# Substitutions in a minibinder against a BON domain-containing protein

The target is a BON domain-containing protein from a Gammaproteobacteria bacterium.

Target sequence: MSVKPNVTSLLLVLMFLSSCNSFKSVPTARTPGRIIDDGFIQRIAHRQIRRLEPKINAGNISVHSFNRTVLLTGQVENSALATLVESAIFKIRIVKHIHNEITESGPTSITVRAGDALVNTKVRSKLLITQNVNLNRFKVVTNNGVVFLMGLVPQDEANRAVEAVRTVFGVQKVVKILEYVD

Starting binder sequence: MSELERQTQEVRRHAREYAEILAEFLDEADNVDEEEDARLWAEYKELIYKVFEEVVANASEEERRRYRRELDEQMAENDRIVEEALERYRARQ

All structures and outcomes below are computed predictions, and none has been checked by experiment.

## 1. F25L

What happens when F25L puts leucine in place of an aromatic ring in the binder's first helix?

Predicted affinity is essentially unchanged, and the starting design remains the running best. Leu25 rests against target Ile44 and Gln48 just as Phe25 does, which suggests that a smaller hydrophobic side chain can cover this patch.

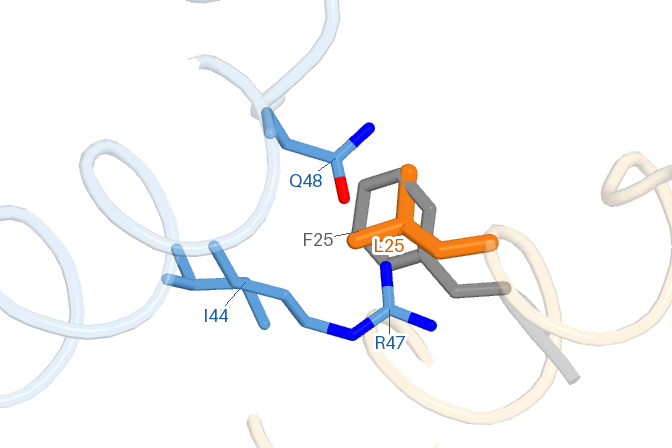
F25L beside target Ile44, Arg47 and Gln48, with the old side chain in gray, the new one in orange and target residues in blue. Only one of the repeated predictions is pictured each time, with dashes for its possible hydrogen bonds; some don't hold up in repeat predictions, and the text doesn't count them.

## 2. H14Y

How does the first helix take a larger ring, through H14Y?

The substitution is expected to hurt and is not kept. Binder His14 lies against target Gly33 and hydrogen-bonds to target Asp37. Tyr14 touches both, but its hydrogen bond goes to target Arg34, apparently a poor replacement for the link to the carboxylate.

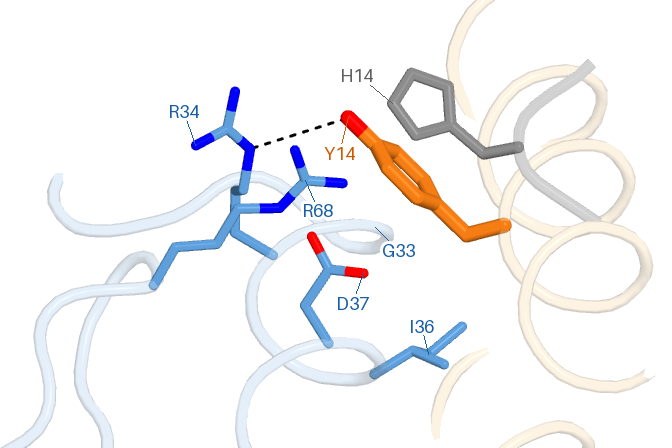
H14Y among target Gly33, Arg34, Ile36 and Asp37.

## 3. D37G

What follows when D37G removes a side chain from the binder's second helix?

Predicted affinity decreases sharply, so the aspartate stays. Binder Asp37 sits against target Arg47 and forms salt bridges with it and with Arg51. The glycine candidate cannot be placed reliably on the target. Lost charge pairing is a likely cause, and glycine's flexibility may also weaken the helix.

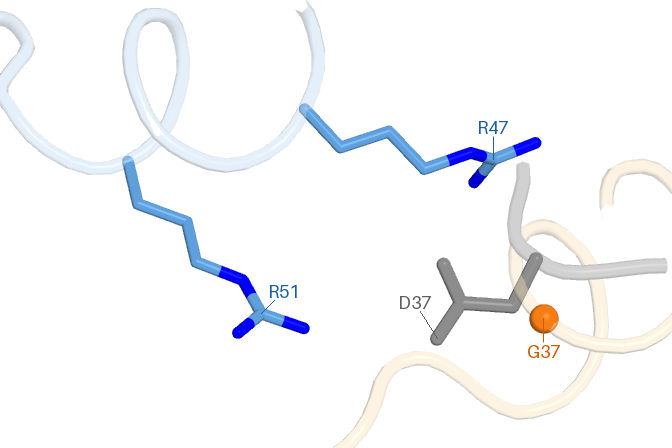
Binder D37G with target Arg47 and Arg51.

## 4. H14I

What does H14I, a branched hydrophobic side chain in the first helix, do?

It is predicted to diminish binding greatly and is set aside. The modelled complex is too uncertain for its contacts to be read. Isoleucine cannot reproduce the histidine's hydrogen bond to target Asp37, so this result, like that of H14Y, points to a need for a polar partner there.

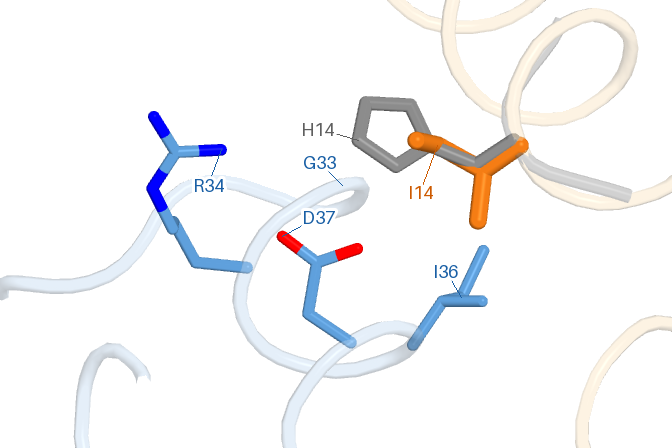
H14I laid onto the earlier design's pose, near target Gly33, Arg34, Ile36 and Asp37.

## 5. R39S and Y44H

How do R39S and Y44H, both in the second helix, fare together?

The pair is predicted to boost binding, and this candidate becomes the running best. Binder Arg39 holds a positive charge near target Arg50, whereas Ser39 has no lasting contact with the target. His44 keeps the tyrosine's packing against target Ile36 and Phe40. Relief of repulsion is a plausible explanation, but neither substitution is tried alone, so neither can take the credit.

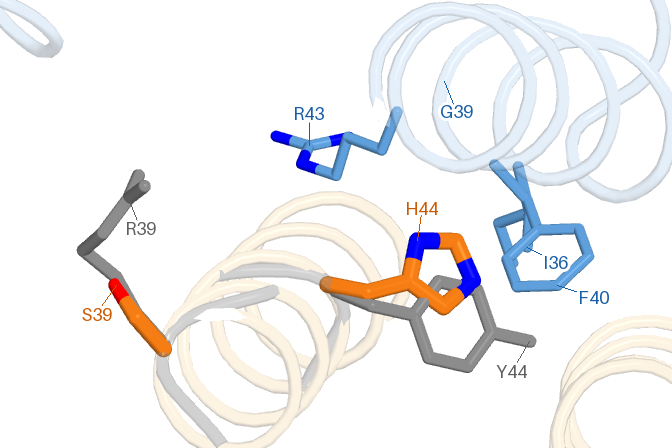
Y44H and R39S, with the old binder laid onto the new pose and target Ile36, Gly39, Phe40 and Arg43 drawn.

## 6. E36I

What comes of E36I, which exchanges an acid in the second helix for a hydrocarbon?

The candidate is far inferior by the score, and Glu36 is retained. The glutamate forms a salt bridge with target Arg50, which the isoleucine only grazes. Binder Glu10 also loses its hydrogen bond to the backbone of target Gly33. This arginine-rich stretch of the target seems to call for a negative charge opposite it.

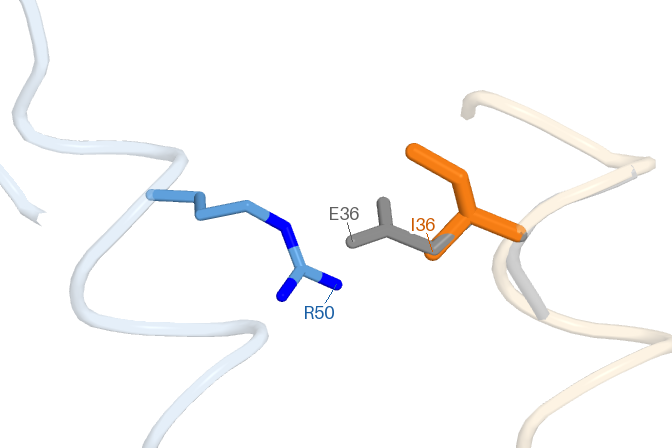
E36I beside target Arg50, with the old binder laid onto the new pose.

## 7. L47F

Does it matter if L47F brings an aromatic ring into the second helix?

Predicted affinity increases, and Phe47 joins the running best. Binder Leu47 only brushes target Ile35, Ile36, Gly39 and Arg43, while the phenylalanine settles against Ile35, Gly39 and Arg43. Glycine leaves room on a helix surface, and the larger ring probably fills it better. Binder His44 also gains packing and a hydrogen bond with target Arg43.

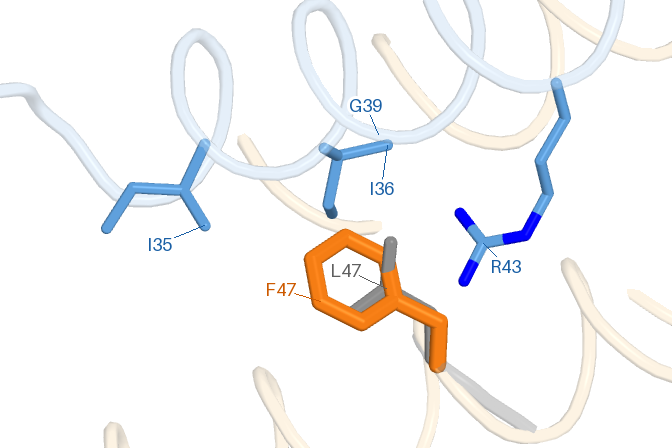
L47F with target Ile35, Ile36, Gly39 and Arg43, the old binder superimposed on the new pose.

## 8. V55A

What is the effect of V55A, a smaller side chain late in the second helix?

It is expected to hurt, so the valine stays. Binder Val55 lies against target Phe23 and Pro32, whereas alanine hardly reaches Pro32. A new hydrogen bond from the backbone of binder Asn31 to target Arg51 does not appear to make up for the lost nonpolar contact.

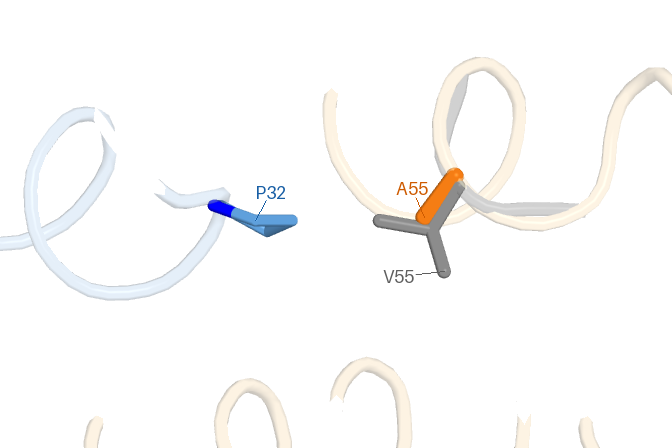
V55A next to target Pro32, with the old binder laid onto the new pose.

## 9. Q7H and I48V

How does the binder respond to Q7H in the first helix combined with I48V in the second?

The candidate is about level by the score, and neither substitution is carried forward. His7 meets target Pro32 as Gln7 does, and Val48 packs against target Ile36, which Ile48 touches only lightly. The backbone of binder Asn31 gains a hydrogen bond to target Arg51, while binder His44 loses its contacts with target Arg43. These changes may cancel, or each may matter little.

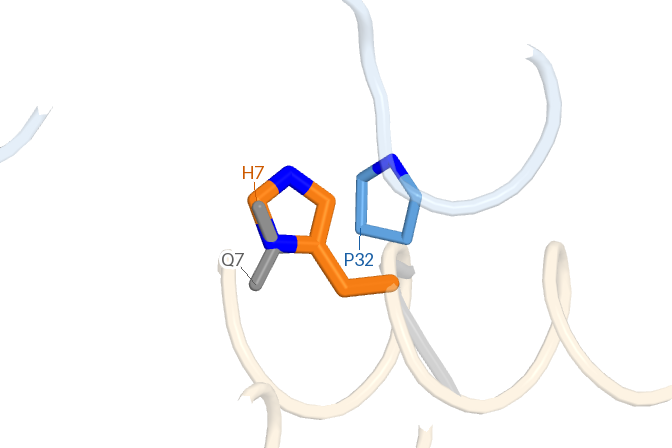
Q7H next to target Pro32, with the old binder superimposed on the new pose.

## 10. H44D

What happens when H44D adds a negative charge to the second helix?

The substitution is predicted to diminish binding and is dropped. Binder His44 packs against target Ile36, Phe40 and Arg43 and hydrogen-bonds to that arginine. Asp44 trades these contacts for salt bridges with target Arg43 and Arg47.

The binder also shifts. Its Tyr18 and Phe47 gain packing on target Ile44 and Ile36, respectively, while its Asp37 and Leu40 lose packing on target Arg47 and Arg43. Charge pairing seems unable to replace a ring over this partly hydrophobic patch.

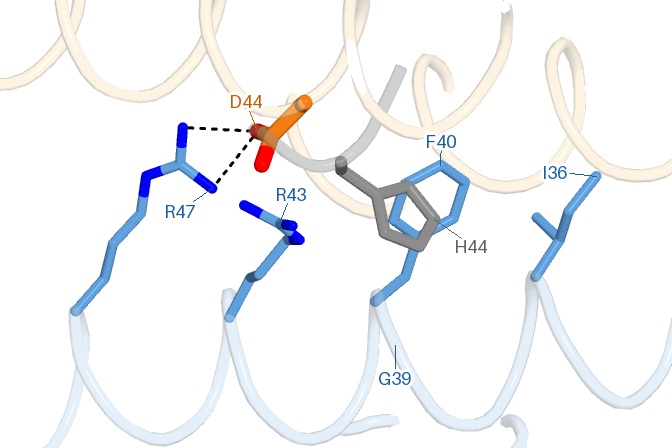
H44D among target Ile36, Phe40, Arg43 and Arg47.

## 11. H44M and A57T

And what of H44M, a flexible nonpolar side chain at the same position, together with A57T in a binder loop?

Predicted affinity decreases, leaving the running best as it is. Met44 lies against target Gly39, Phe40 and Arg43 but lacks the histidine's contact with Ile36 and its hydrogen bond to Arg43. Neither alanine nor threonine at binder position 57 engages the target consistently.

Elsewhere, binder Phe47 reaches target Ile36 and the Asn31 backbone bonds to target Arg51, while binder Glu10 loses its bond to target Gly33. The change at position 44 is the likelier cause, although this candidate does not isolate it.

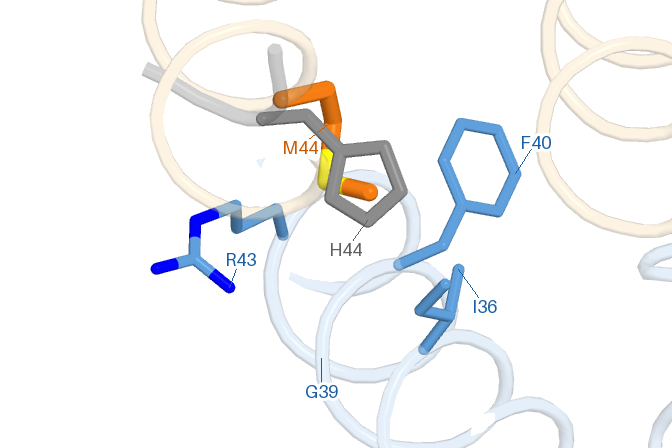
H44M with target Ile36, Gly39, Phe40 and Arg43.

## 12. Y18N

What does Y18N do by replacing a large ring in the first helix with a small amide?

It is expected to help, and the candidate becomes the running best. Going into this comparison, binder Tyr18 packs against target Phe40 but no longer has the hydrogen bond to target Asp37 seen in the starting design. Asn18 makes that bond and still touches Phe40.

Binder Leu22 now also meets target Phe40, and the Asn31 backbone bonds to target Arg51. The shorter side chain may suit the distance to the carboxylate while letting its neighbours settle closer.

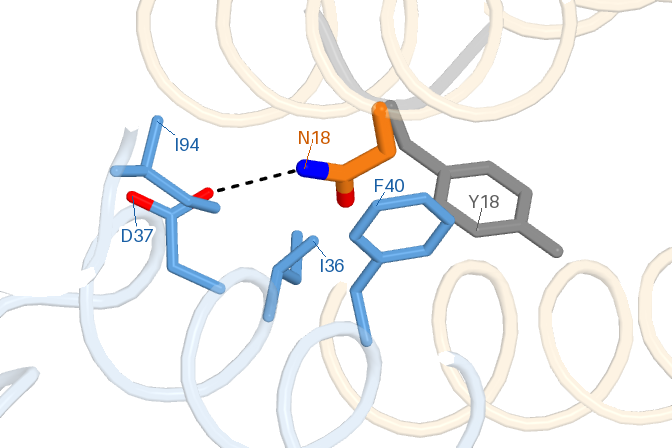
Y18N near target Ile36, Asp37, Phe40 and Ile94.

## 13. H14R and D30M

How do H14R in the first helix and D30M in the following loop compare with the running best?

Predicted affinity holds about steady, and neither is adopted. Like His14, Arg14 lies against target Gly33 and Asp37, but a salt bridge to that aspartate replaces the histidine's hydrogen bonds to both residues. Binder Asp30 only skims target Arg51, and Met30 finds no regular partner.

Unlike tyrosine and isoleucine, arginine supplies a polar link to target Asp37. That may be why it is tolerated, though D30M could mask some of its effect.

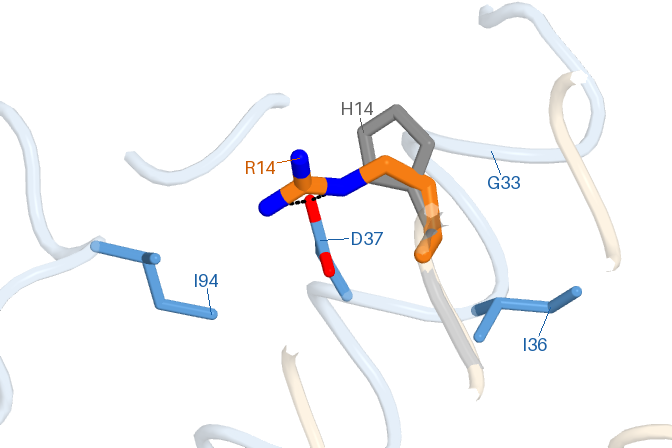
H14R near target Gly33, Ile36, Asp37 and Ile94.

## 14. E36D

What changes when E36D shortens an acidic side chain in the second helix?

The candidate is neither superior nor inferior by the score, so Glu36 stays. Aspartate preserves the salt bridge with target Arg50. Taken with E36I, this suggests that charge matters more than length here.

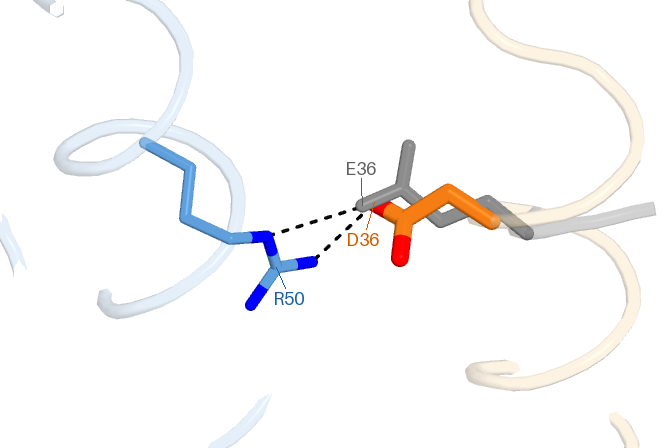
E36D beside target Arg50.

## 15. E10D and V51I

What results from pairing E10D in the first helix with V51I in the second?

No clear change in binding is predicted, and the pair is not kept. Asp10 retains the glutamate's hydrogen bond to target Thr31 and bonds to the backbone of target Gly33 instead of packing against it. Ile51 adds target Ile35 to the valine's contacts with Pro32 and Ile36. Both substitutions conserve the side chain's chemistry, which probably explains why they are tolerated together.

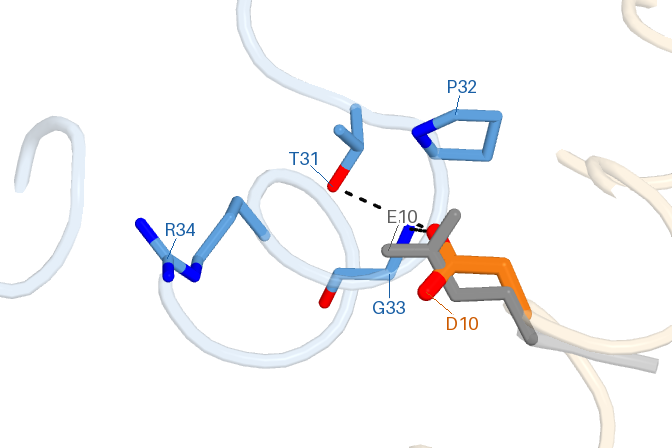
E10D with target Thr31, Pro32, Gly33 and Arg34.

## The overall best and what the target wants

The overall best is candidate 12, which carries Y18N, R39S, Y44H and L47F. It is far superior to the starting design by the score, and its interface is predicted with confidence.

Final binder sequence: MSELERQTQEVRRHARENAEILAEFLDEADNVDEEEDASLWAEHKEFIYKVFEEVVANASEEERRRYRRELDEQMAENDRIVEEALERYRARQ

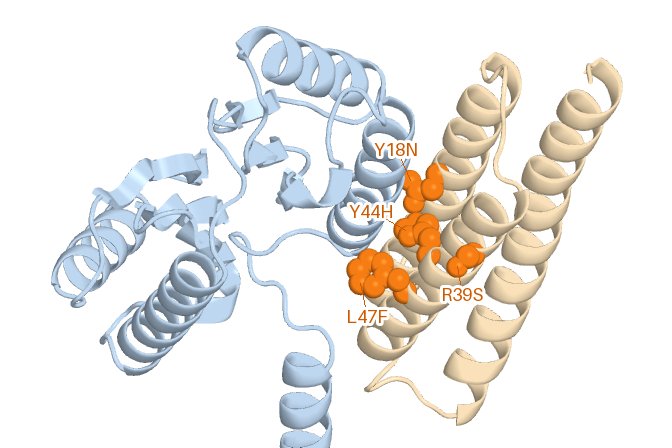
The whole final complex, with the target in pale blue, the binder in pale orange and the side chains that differ from the start as orange spheres.

The predictions favor acidic side chains at binder positions 36 and 37, facing target Arg50 and Arg47. Around target Asp37 they favor hydrogen-bond donors: histidine, or perhaps arginine, at binder position 14 and a compact asparagine at 18.

Along the target's nonpolar surface, they favor phenylalanine at binder position 47 over target Ile35 and Gly39, histidine at 44 against target Ile36, Phe40 and Arg43, and valine at 55 against target Pro32. Binder position 25 accepts either phenylalanine or leucine, and positions 7, 10, 48 and 51 tolerate the paired substitutions tried.

The predictions argue against removing either key acid, placing tyrosine or isoleucine at binder position 14, shrinking Val55 to alanine, or putting aspartate at 44. Methionine at 44 and a positive charge at 39, near target Arg50, also look best avoided, though the evidence for each comes only from paired substitutions.